# A minibinder against ribosomal protein uS10

Our target is small ribosomal subunit protein uS10, from jawed vertebrates.

Target sequence: MAFKDSGKTPVEPEVAIHRIRITLTSRNVKSLEKVCADLIRGAKEKNLKVKGPVRMPTKTLRITTRKTPCGEGSKTWDRFQMRIHKRLIDLHSPSEIVKQITSISIEPGVEVEVTIADA

Starting binder: SHGHEGEEEEEDIAQAFRIRERLAEMLPEADEENLEELEAFVRRHFRDAGDNRRLRRLYEEMLRMIEEARRR

Predicted starting complex, target first:
């Protein structure tokens, strides 16, 4: 038992701190804001530097078509539209801690993308 | 008069390609409600494609795209 301490205490290297950008995208603004708030709260609880959320311009995706592709008579129009909301949050953190924070903040309909923007 | 069926087919094909392009942009962002609405939209156009095999293939592909997105 005493010889298991070989005098080589493992020196764990400091986990690298990265500049990390979290991109959140959703059609549902309320869910998006909730996830953003949860992420920021989690980051502040871990004493991380946090910037954001930055609100990006809303993307509007629209399809306007004729309903009768091979039709006879009067042509009619069909339309579908969805709006895509996007937020950015910037952190300085080890990537493992960001994965923990983002895992806790899962919400249906909110896509979370993590990008490492090292300097 | 009915002298432009070939042109209408090409317009319908071009429209189907545009729908597919827009669908590809929308599907990564779509929630469950969007997927239901998109499927209904595509099925309306699929129903109207009749016996045109090119149109049917395009709309069938789009329905598969939606189903794949639903399973993510």
């Amino acid at each position: 038992m005493a010889f298991k301490d070989s005098g080589k205490t493992p020196v764990e290297p400091e986990v690298a701190i990265h500049r990390i950008r979290i991109t959140l995208t959703s059609r549902n603004v309320k869910s998006l804001e909730k996830v953003c708030a949860d992420l920021i709260r989690g980051a502040k609880e871990k004493n991380l530097k946090v910037k954001g959320p930055v609100r990006m311009p809303t993307k509007t995706l629209r399809i306007t078509t004729r309903k009768t592709p091979c039709g006879e008579g009067s042509k009619t129009w069909d339309r579908f539209q969805m709006r895509i909301h996007k937020r950015l949050i910037d952190l300085h953190s080890p990537s493992e801690i960001v994965k923990q924070i983002t895992s806790i903040s899962i919400e249906p309909g909110v896509e979370v993308e993590v990008t490492i923007a090292d300097a | 008069s009915h002298g432009h069926e070939g042109e209408e087919e090409e317009e319908d094909i071009a429209q189907a390609f545009r729908i597919r392009e827009r669908l590809a942009e929308m599907l990564p962002e779509a929630d469950e409600e969007n997927l239901e609405e998109l499927e209904a939209f595509v099925r309306r156009h699929f129903r109207d494609a009749g016996d045109n095999r090119r149109l049917r293939r395009l709309y069938e592909e789009m329905l598969r795209m939606i189903e794949e997105a639903r399973r993510r």

Every structure and binding outcome here is computed, and none has been measured.

## The target's strands and neighboring loops

We begin with R22->K + N34->D + D48->M. Binder R22 rests on target I63, N34 on target R27 and M82, and D48 grazes target K67 and C70. Predicted binding shows a large gain, making this mutant the running best. D34 forms a salt bridge with target R27, which binder E33 releases, and touches F80. K22 keeps target I63, and M48 meets K67. The new charge pair may help, though the edits aren't separated.

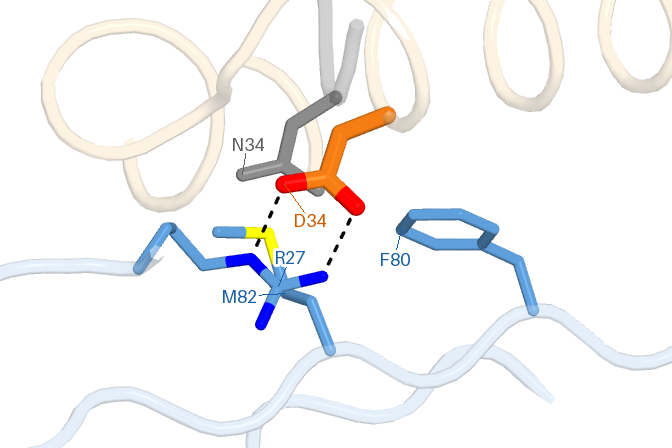
N34->D beside target R27, F80 and M82, with the old side chain gray, the new one orange and target residues blue. Dashes in these pictures mark polar contacts in a single prediction; only those that persist from model to model count as bonds in the text.

Next comes M26->I + E29->D + D31->N. In the first helix, M26 covers target L61, R62, I63, F80 and M82, and E29 touches target I84 near the like-charged E111. Loop residue D31 brushes target R27. Predicted affinity is greatly improved, and we keep these edits. The binder shifts: I26 lies against target K59, L61, M82 and I84, D29 pairs with target K59 and K86, and N31 meets E111. Plausibly, the shorter acid trades repulsion for attraction.

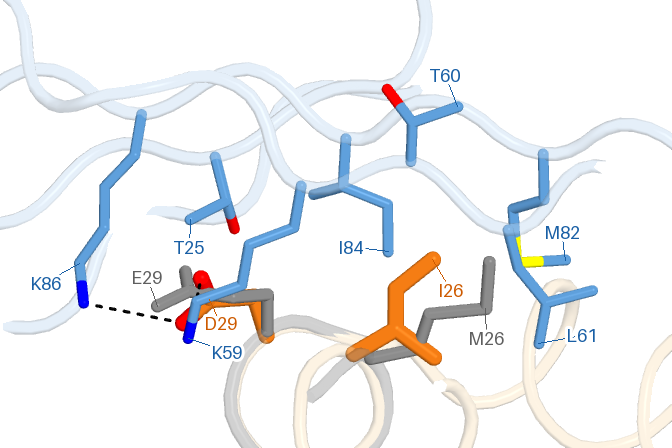
M26->I and E29->D near target K59, I84 and K86, with the old binder laid onto the new pose.

Now take H45->K + M48->D in the second helix, where H45 touches target T65 and M48 now touches T68. The binder is predicted to bind more readily, giving a new running best. K45 hydrogen-bonds to target T65 and the R66 backbone, and forms a salt bridge with D78. That may outweigh putting the acidic D48 near the same target aspartate.

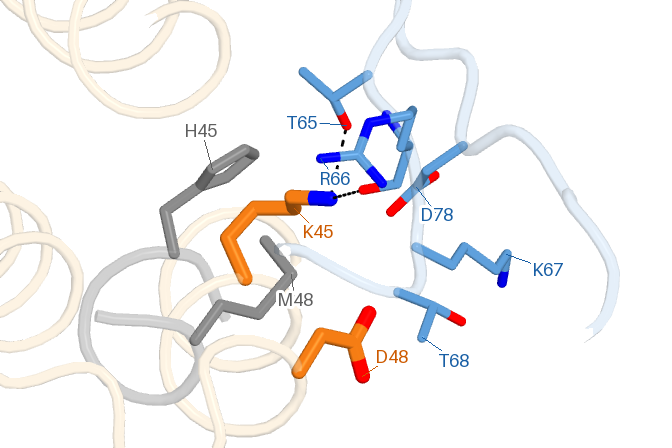
H45->K and M48->D with target T65, R66, T68 and D78.

## Along both contacting helices

Consider E5->L + E8->R + L38->M. Binder E5 skims target C70, E8 touches target R66 and pairs with K75, and L38 sits on target F80 and M82. The computed result is a large loss relative to the running best. L5 finds no lasting partner, M38 keeps leucine's contacts, and R8 touches target P69 but brings positive charge near R66. Repulsion is a likely contributor.

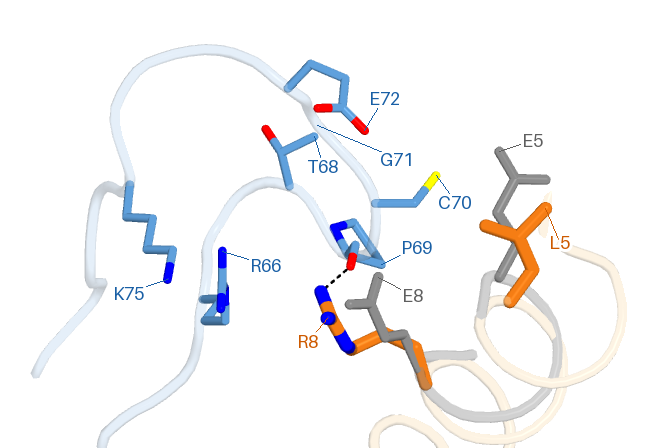
E8->R and E5->L near target R66, P69, C70 and K75.

In A30->M + E37->F + D48->T, binder A30 starts just within reach of target I84, E37 pairs with target R27 and touches M82, and D48 neighbors target D78. Predicted affinity is compromised. M30 reaches target M82 and I84, F37 meets R27 and F80, and T48 only brushes K67 and P69. Binder I26 loses target M82, so the added bulk may displace useful packing.

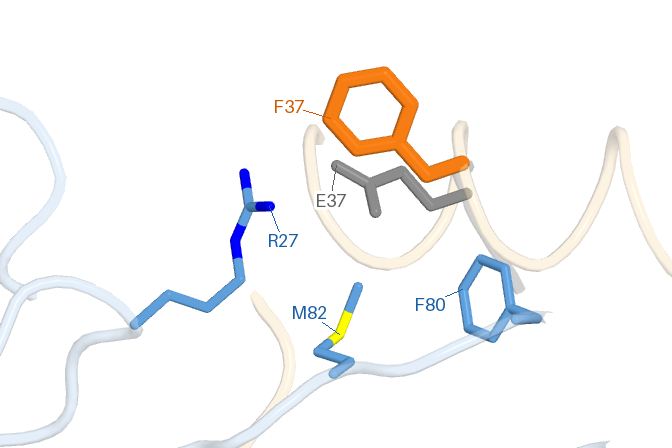
E37->F with target R27, F80 and M82.

Then we have E5->T + D12->A. Binder E5 grazes target C70, while D12 pairs with target R66 and touches P69. The mutant is expected to bind about as before, and we don't keep it. T5 still grazes target C70, and A12 retains P69 without the salt bridge. That bridge seems dispensable, perhaps because water competes for exposed charges.

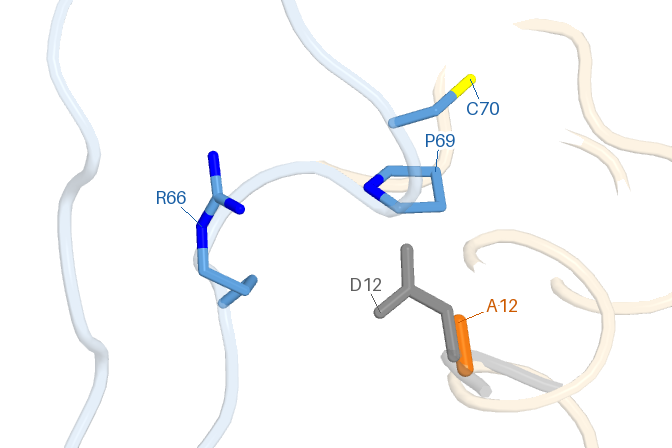
D12->A with target R66, P69 and C70.

## The second helix and the binder's edges

What about L38->F + F41->L + K45->R? Binder L38 contacts target F80 and M82, F41 contacts target I63 and F80, and K45 bonds to target T65, R66 and D78. Predicted binding falls far below the running best. No reliable placement emerges, so contacts can't explain it. The edits conserve chemical character, which hints that shape matters here.

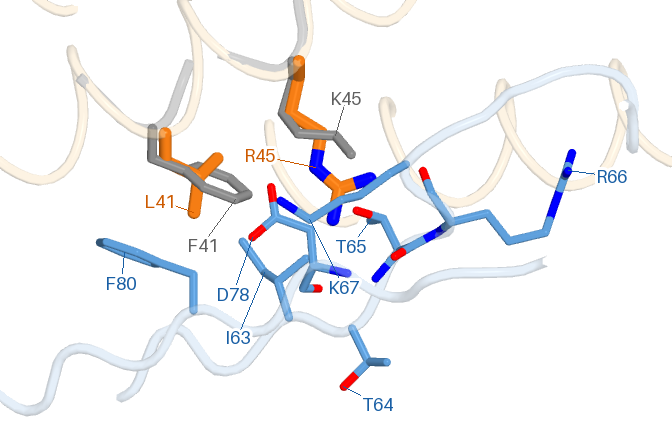
K45->R and F41->L near target I63, T65, D78 and F80, with the mutant laid onto the earlier pose.

Turn to E8->I + N31->R + L55->I. Binder E8 engages target R66 and K75, N31 hydrogen-bonds to target E111, and third-helix L55 touches target P69. Modelled affinity is reduced. R31 reaches the target's G109 backbone and lies against E111 without forming a salt bridge. Neither isoleucine holds a contact, and those losses may explain the decline.

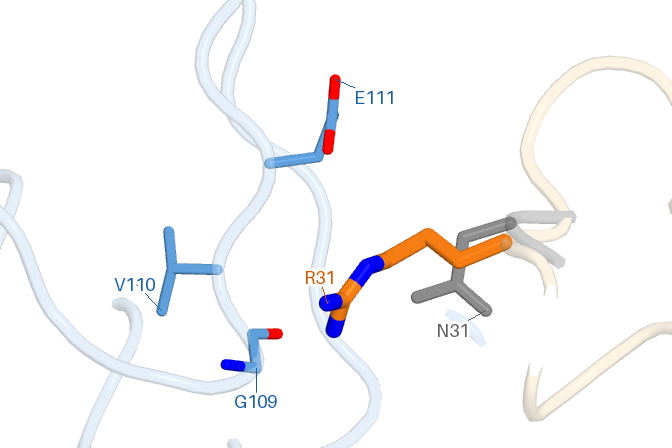
N31->R with target G109, V110 and E111.

With E5->D + E8->L + L23->F, we revisit binder E5, beside target C70, and E8, paired with target K75. L23 only brushes target L61. Predicted binding is about unchanged, and the running best stays. D5 loses contact, L8 skims target R66 and G71, and F23 settles on L61. Binder N31 also loses its hydrogen bond. Either these polar links matter little, or the phenylalanine compensates.

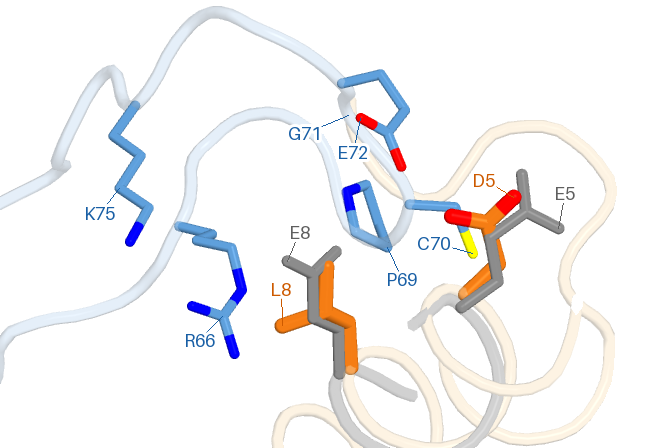
E8->L and E5->D near target R66, C70, G71 and K75.

The mutant A30->K + K45->S changes the loop alanine near target I84 and the lysine bonded to target T65, R66 and D78. We see a large predicted loss, with no dependable bound arrangement. Serine is probably too short for lysine's bonds, and K30 might be repelled by target K59 and K86, but we can't tell which matters.

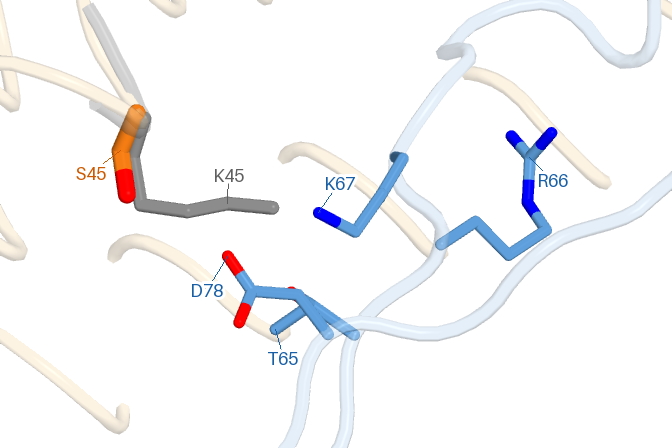
K45->S near target T65, R66, K67 and D78, with the mutant laid onto the earlier pose.

## Around target F80, M82 and R66

Now Q15->V + L38->Y. Binder Q15 hydrogen-bonds to the target's T64 backbone and touches T65, while L38 rests on target F80 and M82. Predicted affinity is severely compromised, and the model can't place the binder confidently. Valine's side chain cannot hydrogen-bond, and tyrosine may crowd the leucine's site, as phenylalanine may have done.

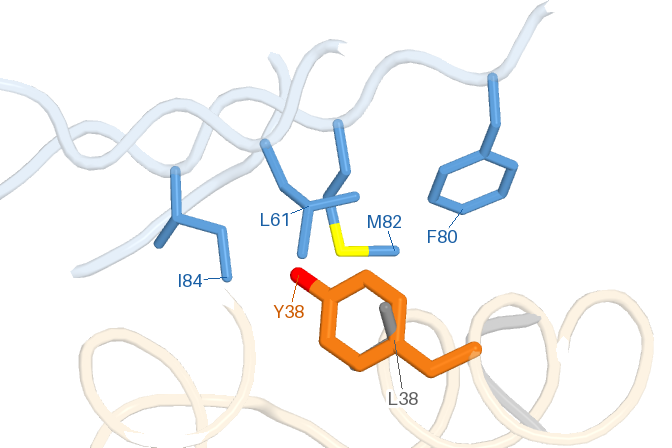
L38->Y near target F80, M82 and I84, with the mutant laid onto the earlier pose.

Next is D12->M + D34->S + L38->M. Binder D12 pairs with target R66, D34 with target R27, and L38 covers target F80 and M82. This mutant is expected to bind less readily. M12 spreads over target R66, T68 and P69, M38 keeps the same partners, and S34 retains only M82. Since alanine was tolerated at binder position 12, the lost bridge to target R27 is the likelier of the two to matter.

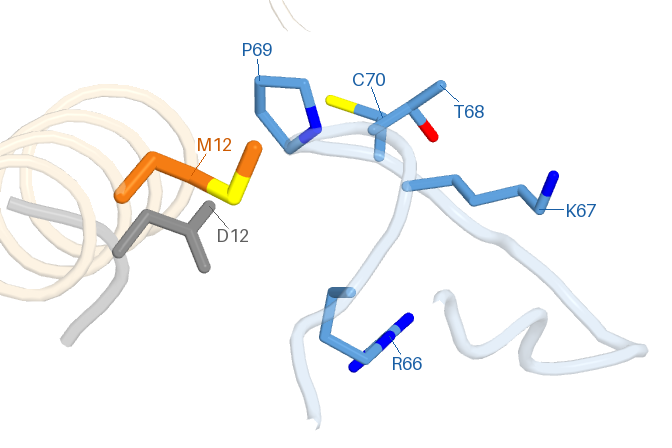
D12->M with target R66, T68 and P69.

For S1->V + K22->I + A30->T, binder S1 has no steady partner, K22 lies on target L61, and A30 grazes target I84. The prediction is a large loss against the running best. Without a trustworthy pose, the cause stays open, although this is another declining mutant with something larger at binder position 30.

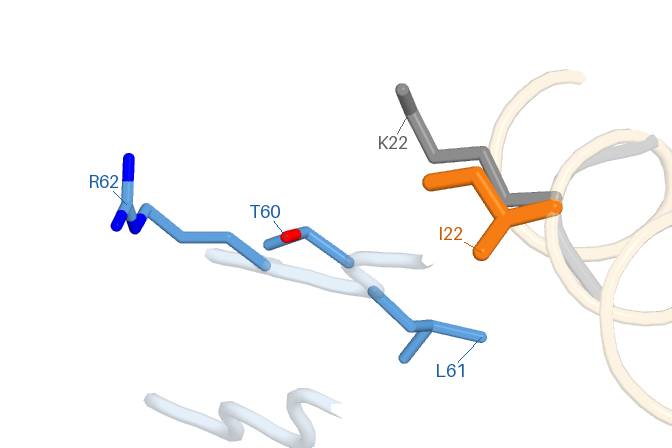
K22->I near target T60, L61 and R62, with the mutant laid onto the earlier pose.

Take D12->Y + D34->L + E37->W. Binder D12 forms a salt bridge with target R66, and both D34 and E37 do so with R27. Computed affinity is sharply reduced, and no convincing complex forms. Removing both acids from target R27 is a plausible cause, as is the added bulk.

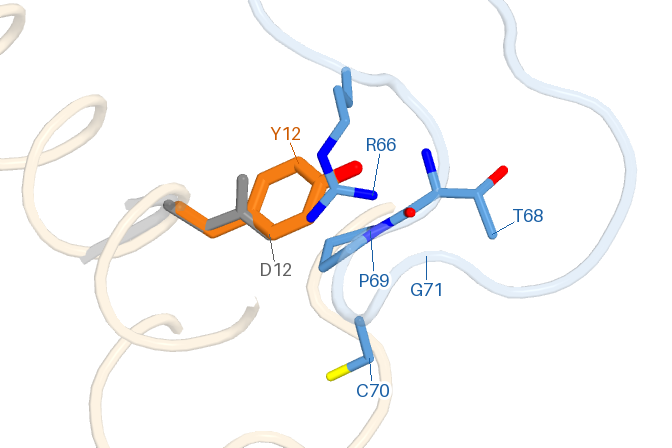
D12->Y near target R66, T68 and P69, with the mutant laid onto the earlier pose.

## Around target I63, T65 and D78

Here is E8->Q + F41->M + D48->M. Binder E8 pairs with target K75, F41 covers target I63 and F80, and D48 sits near target D78. The mutant should bind much as before, by prediction, and isn't kept. Q8 loses contact, M41 holds target I63 and F80 while adding L61, and M48 meets T65. Flexible methionine apparently can stand in for the ring.

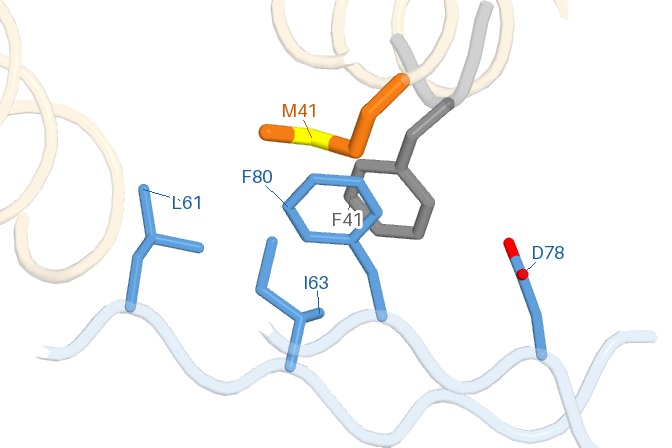
F41->M with target L61, I63, D78 and F80.

Consider K45->L + D48->W, replacing the lysine bonded to target T65, R66 and D78 and the acid near D78. Predicted binding is about level with the running best, which stays. L45 merely brushes target T65, but W48 lies on K67 and P69 and hydrogen-bonds to the K67 backbone. Those contacts, and relief from repulsion, may offset losing the lysine.

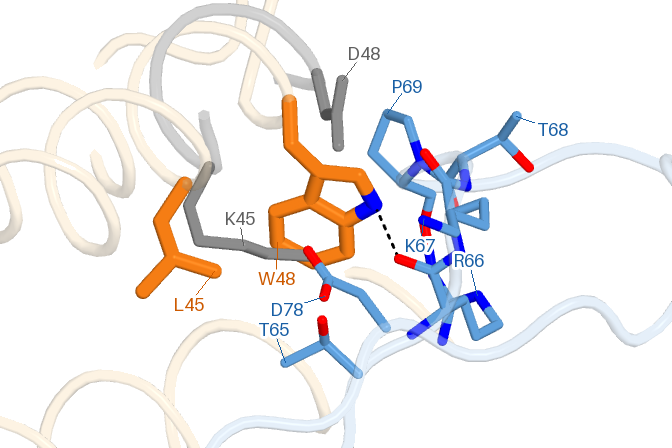
D48->W and K45->L with target T65, K67, P69 and D78.

## What this target wants

The best design is the third mutant, predicted to bind far better than the start. It carries R22->K + M26->I + E29->D + D31->N + N34->D + H45->K, with position 48 back to aspartate.

Final binder: SHGHEGEEEEEDIAQAFRIREKLAEILPDANEEDLEELEAFVRRKFRDAGDNRRLRRLYEEMLRMIEEARRR

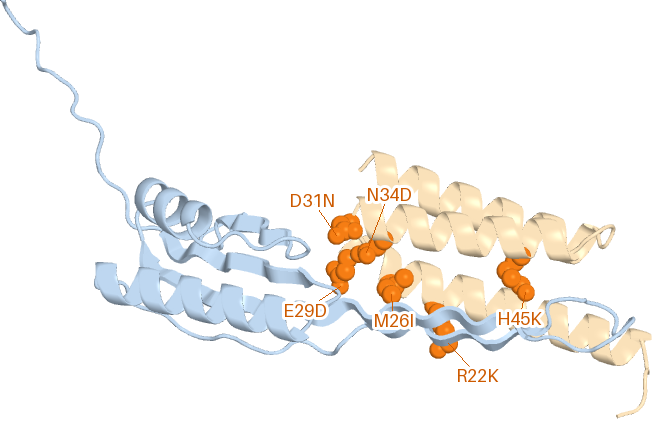
The final complex, with the target pale blue, the binder pale orange and side chains that differ from the start as orange spheres.

The predictions favor a hydrophobic center on the target's strands. Binder I26 covers target M82 and I84, L38 covers F80 and M82, and phenylalanine or methionine at binder position 41 covers target I63 and F80.

Around that center, they favor complementary polar groups: binder D29 for target K59 and K86, binder D34 and E37 for target R27, and binder N31 beside target E111. Binder K45 suits target T65 and D78, though leucine serves about as well when paired with W48. Binder positions 5, 8 and 12 tolerate some neutral replacements.

Since edits came in groups, the cautions are tentative. The predictions argue against positive charge at binder position 8, bulk at 12, larger residues at 30, aromatic rings at 38, and taking away the acids that face target R27.